Shaping a minibinder against a bacterial CBS domain-containing protein

A protein surface that mixes hydrocarbon with charge poses a chemical problem: a partner must shield the nonpolar side chains from water without leaving polar groups buried and unpaired. The target here, a bacterial CBS domain-containing protein, presented such a site, largely helical, to a 64-residue minibinder.

Target sequence: MPTIRKIMKPDPITVGPEDSIQAVLELLIENRISGVPVVDADNSILGVLSEKDVLKVFYEPESDTVASIMTHDPTTVDIEAPLVDVVDCLMTHDFRRVLIHEKGKLVGLISRADIMPAILRSLLHRVG

Starting binder sequence: QKESATERFRRTAEKYFQKLIKEYPDDKEIKKIYRDFLSAKSYLEMLLAAFLMHKRYRKLRKSR

All structures and binding effects described here came from computational prediction, not laboratory measurement.

The binder initially engaged through its helix 3. Binder Leu44, Leu47, Leu48, Ala50 and Phe51 covered a nonpolar patch comprising target Ile21, Leu25, Leu28, Ile29, Val54, Val57 and Phe58, with target Gln22 and Glu51 alongside. Each step introduced substitutions into the parent, meaning the best binder so far, and was judged against it.

1. For the p.Leu48Ile and p.Leu52Phe variant, predicted affinity fell sharply. In the parent's helix 3, Leu48 had rested on target Leu25 and Ile29, and Leu52 on target Gln22; the variant could not be placed reliably. Branching near the backbone or a bulkier ring may have spoiled the fit, but the two effects were not separated. The parent was kept.

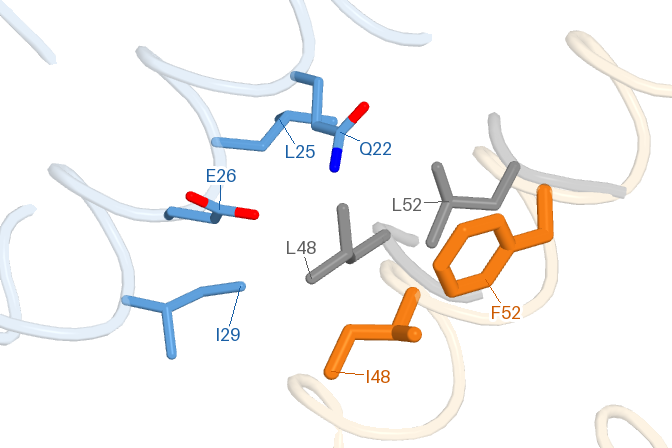
The p.Leu48Ile and p.Leu52Phe substitutions near target Gln22, Leu25, Glu26 and Ile29, with old side chains gray, new ones orange and target residues blue. In every panel, a dashed line is a polar contact in that particular model; the description keeps to bonds found in a majority of the models.

2. The p.Tyr24Phe substitution left a binder predicted to be about equally good. This loop position made no lasting target contact with either ring, so the lost hydroxyl apparently mattered little. The parent was unchanged.

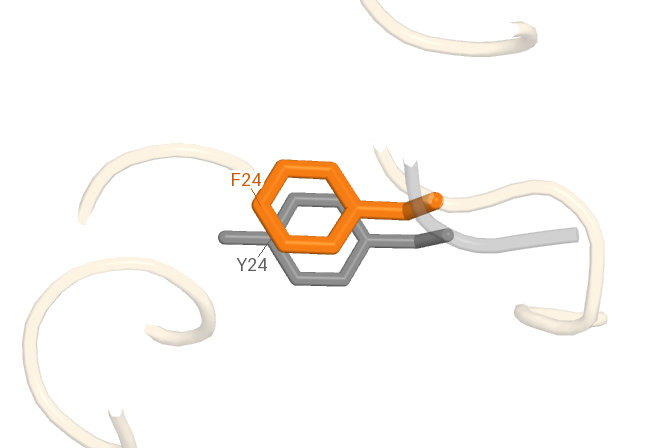
The p.Tyr24Phe substitution, with no target residue near enough to show.

3. In the model, p.Leu47Thr, p.Leu48Trp and p.Phe51Lys together appeared to compromise binding severely. These helix 3 positions had covered the middle of the patch, all touching target Leu25. Shrinking one, enlarging another and charging the third left no dependable binding arrangement, plausibly because their matching nonpolar surface was gone. The variant was discarded.

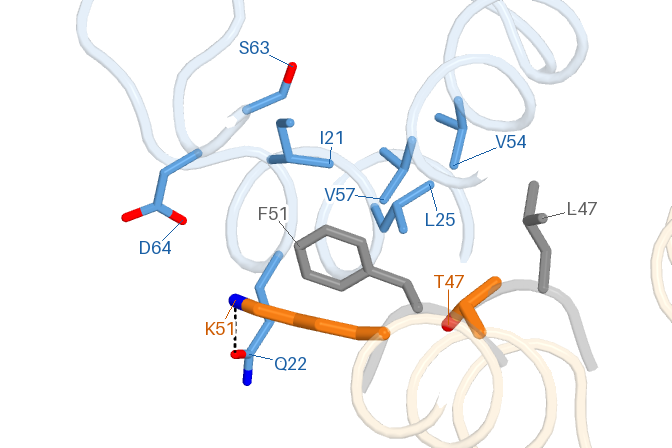
The p.Phe51Lys and p.Leu47Thr substitutions beside target Ile21, Gln22, Leu25, Val54 and Val57.

4. With p.Tyr43Phe, p.Leu44Ser and p.Phe51Tyr, the binder was predicted to bind more tightly. Both altered rings on helix 3 kept their partners: target Glu51 for position 43, and target Ile21, Gln22, Leu25 and Val57 for position 51. Ser44 gave up leucine's contact with target Leu28, kept target Ile29, and added hydrogen bonding to target Glu51, some involving backbone. Binder Leu48 also reached target Gln22. A small hydroxyl suits a neighboring carboxylate, though no substitution could be credited alone. This variant became the parent.

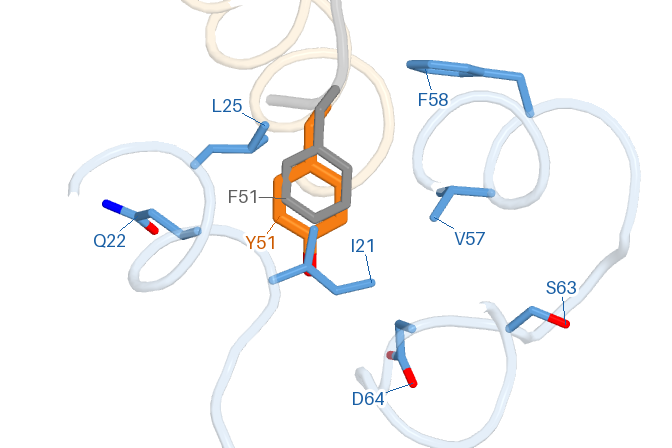
The p.Phe51Tyr substitution among target Ile21, Gln22, Leu25, Val57 and Phe58.

5. The likely effect of p.Tyr51Trp was weaker binding, as modelled. Tryptophan retained target Ile21 and Gln22 but lost target Leu25 and Val57, while binder Leu52 parted from target Gln22. The fused ring system probably could not settle where phenylalanine and tyrosine both had. Tyr51 stayed.

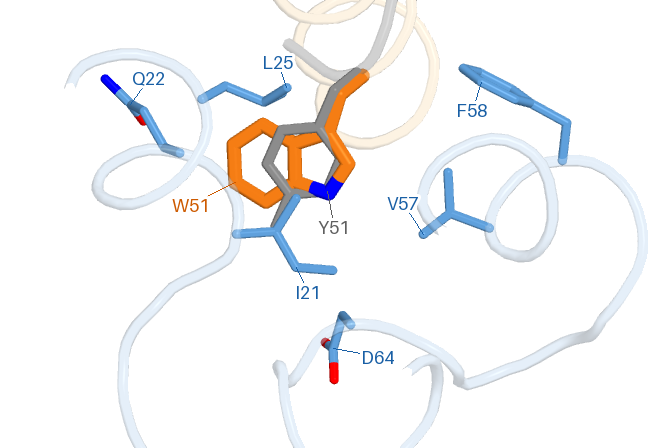
The p.Tyr51Trp substitution near target Ile21, Gln22, Leu25 and Val57.

6. With p.Tyr16Trp, the binder was predicted to grip the target better. Neither residue at this helix 1 position touched the target consistently, so the contacts did not explain the gain; altered packing within the binder was one possibility. Trp16 was carried forward.

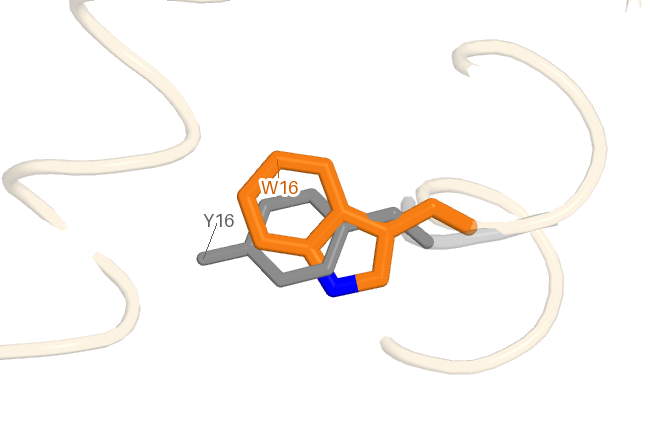
The p.Tyr16Trp substitution, with no target residue close enough to draw.

7. For the p.Ala5Glu and p.Leu20Ala variant, computed affinity rose greatly. Both positions lay in helix 1, previously without steady target contact. Ala20 remained so, but Glu5 lay against target Lys52 and Leu55, a plausible setting for an acidic side chain, although no salt bridge was identified. Binder Trp16 now met target Phe58, Phe43 met target Leu55, and Ser44 packed against target Glu51. The broader interface probably explained the gain, which belonged to the pair jointly. Both entered the parent.

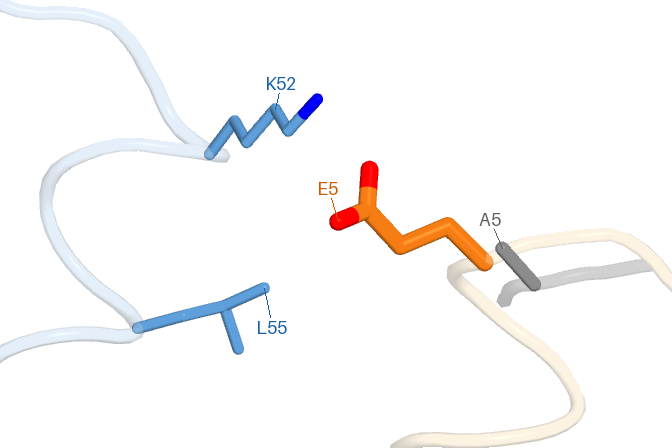
The p.Ala5Glu substitution beside target Lys52 and Leu55.

8. Together, p.Thr12Leu, p.Ser42Thr and p.His54Phe left a far weaker binder by prediction. On helix 1, Leu12 lost threonine's glancing contact with target Tyr59, while loop position 42 stayed out of contact. On helix 3, Phe54 kept target Phe58 and added target Val57, but binder Trp16 and Tyr51 both lost target Phe58. A local gain thus accompanied wider losses, and the parent stood.

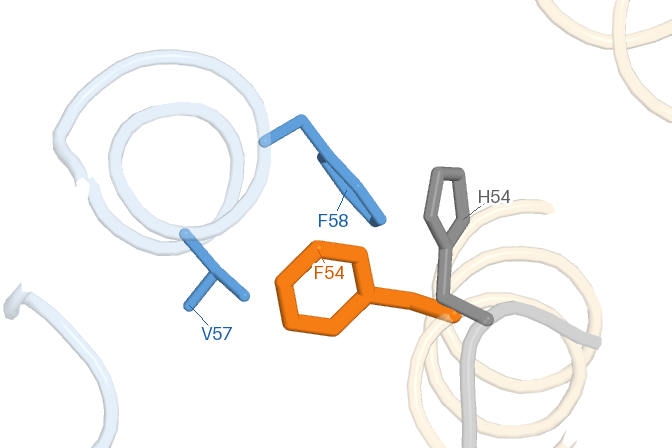
The p.His54Phe substitution next to target Val57 and Phe58.

9. In the calculation, p.Thr12Leu with p.Ser42Thr appeared to compromise binding heavily. Again Leu12 missed target Tyr59, and Thr42 had no steady partner. Binder Glu5 and Phe43 lost target Leu55, and Tyr51 exchanged target Phe58 for target Leu25. The decline therefore did not require Phe54. The pair was rejected.

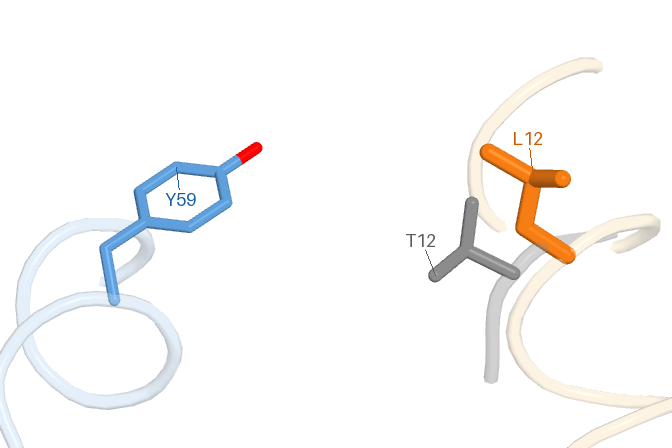
The p.Thr12Leu substitution near target Tyr59.

10. With p.Lys2Tyr, the modelled binder appeared to bind about as tightly. Neither lysine nor tyrosine in this terminal loop engaged the target, so the new ring presumably had nothing to cover. Lys2 remained.

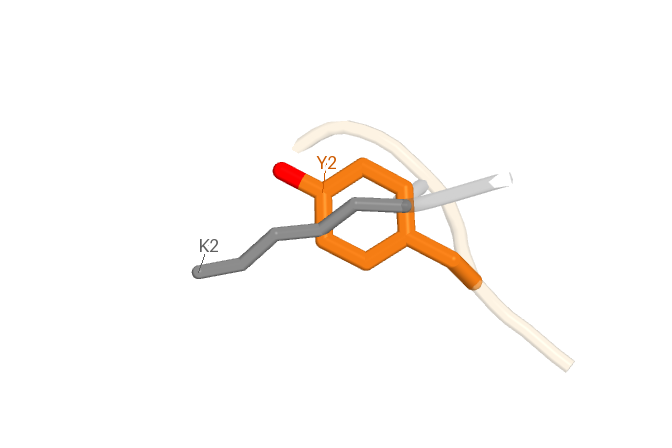
The p.Lys2Tyr substitution, with the old binder overlaid on the new pose and no target residue near enough to show.

11. The likely effect of p.Leu47Trp, p.Ala50His and p.His54Phe was much weaker predicted binding. Binder Leu47 had sat among target Leu25, Glu51, Val54 and Leu55, while Ala50 and His54 adjoined target Phe58. No credible pose survived. Rings replacing leucine and alanine may have crowded this closely fitted face of helix 3. The parent was retained.

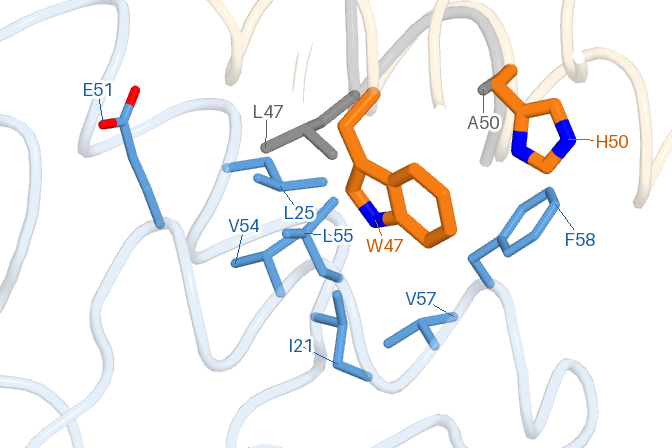
The p.Leu47Trp and p.Ala50His substitutions among target Leu25, Glu51, Val54, Leu55 and Phe58.

12. With p.Glu45Lys, p.Ala50Val and p.Tyr51Lys, the binder was expected to grip the target less well. It adopted a different pose, in which Lys45 lacked glutamate's contact with target Ile29 and Val50 still touched target Phe58. Lys51 abandoned target Ile21, Val57 and Phe58, lying instead along target Gln22, Leu25 and Glu26 and hydrogen bonding to that glutamine. Polar contacts seemingly failed to repay the lost aromatic packing, although the other substitutions may have contributed. None was kept.

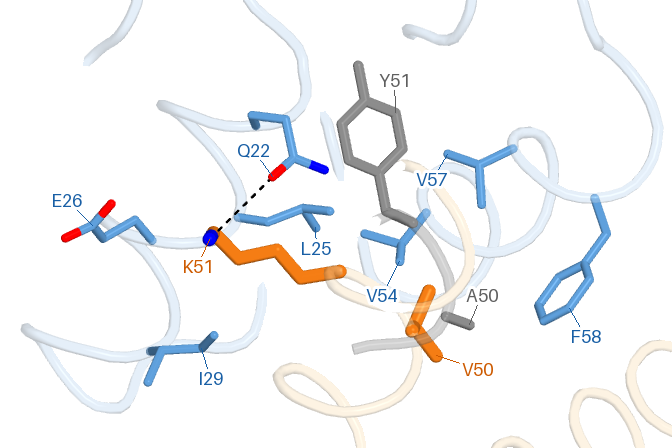
The p.Tyr51Lys and p.Ala50Val substitutions near target Gln22, Leu25, Glu26, Val57 and Phe58.

13. For the p.Phe43Tyr, p.Ser44Asn and p.Leu52Tyr variant, predicted affinity dropped steeply. Binder Phe43 had contacted target Glu51 and Leu55, Ser44 had hydrogen bonded to target Glu51, and Leu52 had touched target Gln22; now no pose was trustworthy. Since the starting binder had accommodated Tyr43, suspicion fell more on asparagine's different bonding geometry or the ring at 52. The parent stood.

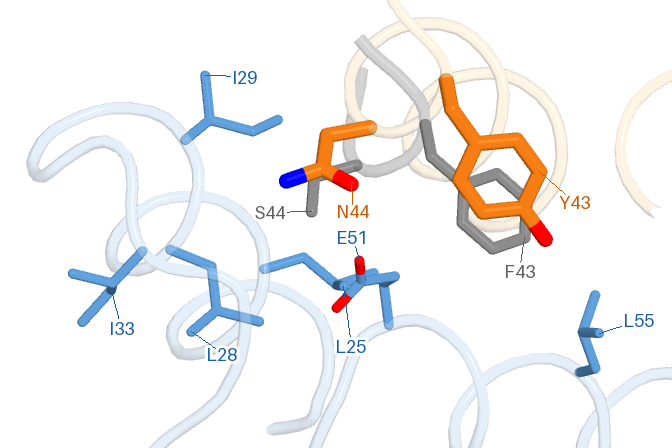
The p.Ser44Asn and p.Phe43Tyr substitutions near target Leu28, Ile29, Glu51 and Leu55.

14. Alone, p.His54Phe left an about equally good binder in the prediction. Phenylalanine lay against target Phe58 just as histidine had, suggesting that either ring sufficed and that this substitution had not driven the losses in steps 8 and 11. His54 was retained.

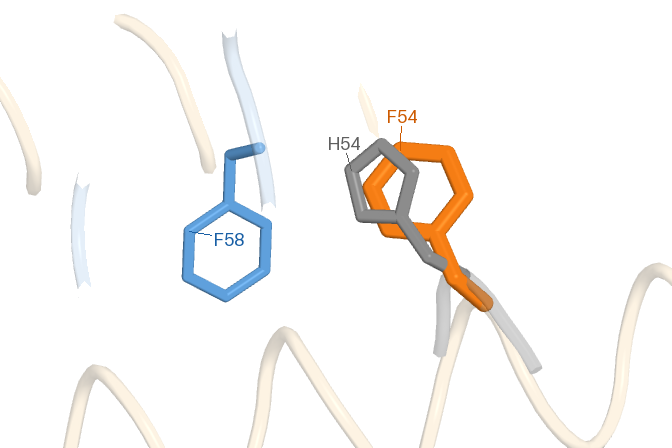
The p.His54Phe substitution beside target Phe58.

15. By itself, p.Thr12Leu appeared to compromise modelled binding severely. The faint contact with target Tyr59 vanished, binder Phe43 lost target Leu55, and Tyr51 lost target Phe58, although Tyr51 gained target Leu25 and His54 gained target Val57. Leucine's bulk, or the missing hydroxyl, may have changed how the helices sat against the target. This substitution was sufficient to account for steps 8 and 9, and Thr12 stayed.

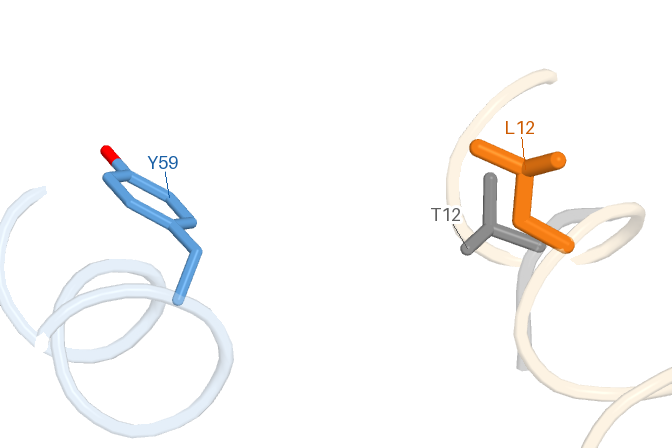
The p.Thr12Leu substitution and target Tyr59.

16. With p.Ser44Asp, p.Glu45Ser and p.Leu52Tyr, the binder was predicted to bind far less tightly. No reliable pose remained in which to assess the former contacts with target Glu51, Ile29 and Gln22. Aspartate would bring a negative charge toward target Glu51, where serine had hydrogen bonded, making repulsion plausible. However, Tyr52 was shared with step 13 and was also suspect. The variant was dropped.

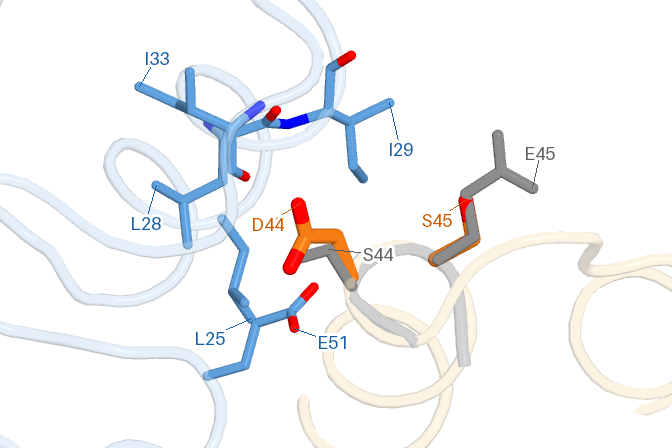
The p.Ser44Asp and p.Glu45Ser substitutions, overlaid on the parent's pose, near target Leu28, Ile29 and Glu51.

17. The likely effect of combining p.Lys2Tyr and p.His54Phe was neither stronger nor weaker computed binding. Tyr2 stayed clear of the target, and Phe54 preserved the contact with target Phe58. Two individually neutral substitutions remained so together, and the parent continued.

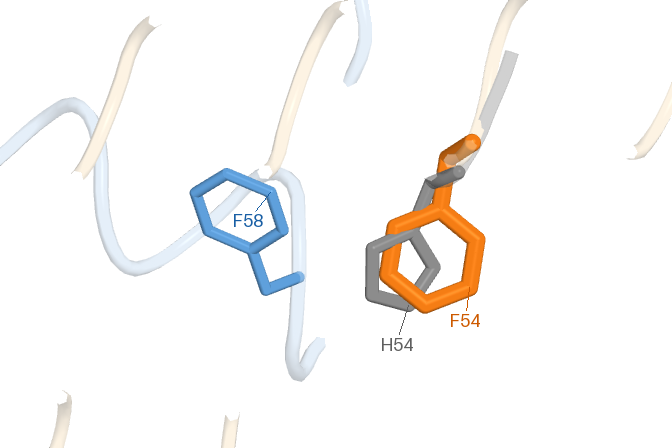
The p.His54Phe substitution against target Phe58.

18. With p.Lys55Gln, the binder was predicted to grip the target about the same. On helix 3, lysine had hydrogen bonded to target Gln22, whereas glutamine found no steady partner. That bond was probably worth little, as is common where water competes for polar groups. Lys55 stayed.

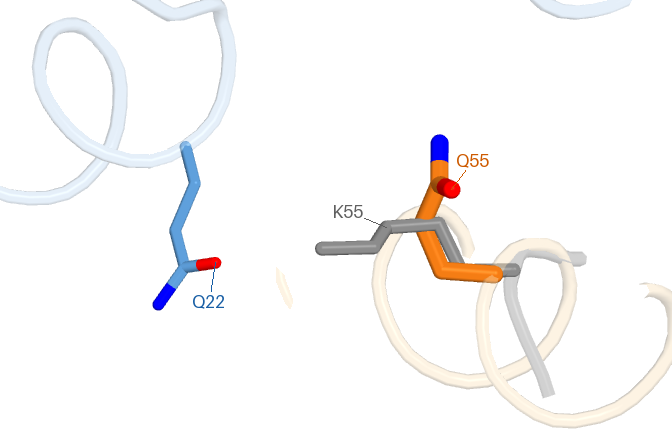
The p.Lys55Gln substitution near target Gln22.

19. For the p.His54Ile variant, predicted affinity stayed roughly level. Isoleucine maintained the contact with target Phe58, which binder Leu47 now also reached. Position 54 apparently did not need a ring, and the parent was kept.

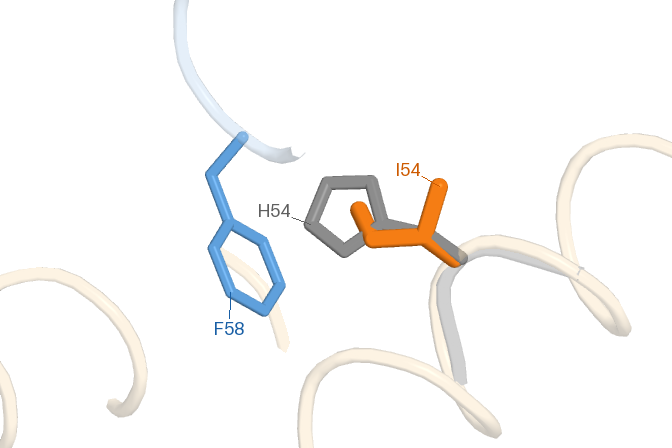
The p.His54Ile substitution beside target Phe58.

The best design was therefore that of step 7, carrying p.Ala5Glu, p.Tyr16Trp, p.Leu20Ala, p.Tyr43Phe, p.Leu44Ser and p.Phe51Tyr. It was predicted to bind far better than the starting binder, with a confidently modelled interface.

Final binder sequence: QKESETERFRRTAEKWFQKAIKEYPDDKEIKKIYRDFLSAKSFSEMLLAAYLMHKRYRKLRKSR

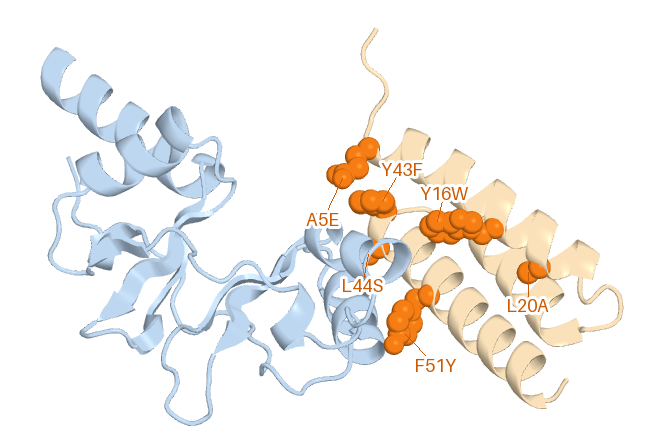
The final complex, with the target pale blue, the binder pale orange and side chains differing from the start as orange spheres.

For this target, the predictions favored a closely fitted nonpolar face on helix 3: binder Leu47 and Leu48 over target Leu25, a small Ala50 against target Phe58, and a single aromatic ring, Tyr51, spanning target Ile21, Gln22, Val57 and Phe58. Around target Glu51 they favored binder Phe43 with a small hydrogen-bonding Ser44. Helix 1 extended the interface, with acidic Glu5 by target Lys52 and Leu55, Phe9 on target Leu55 and Phe58, and Trp16 on target Phe58 and Tyr59, accompanied by Thr12 and Ala20. Binder positions 2, 24, 54 and 55 tolerated the alternatives tried.

The clearest things to avoid, by prediction, were leucine at binder position 12 and tryptophan at 51, each unfavorable alone. Evidence from combined substitutions also argued, less firmly, against reshaping Leu47 or Leu48, enlarging Ala50, or placing lysine at 51, asparagine or aspartate at 44, or an aromatic ring at 52.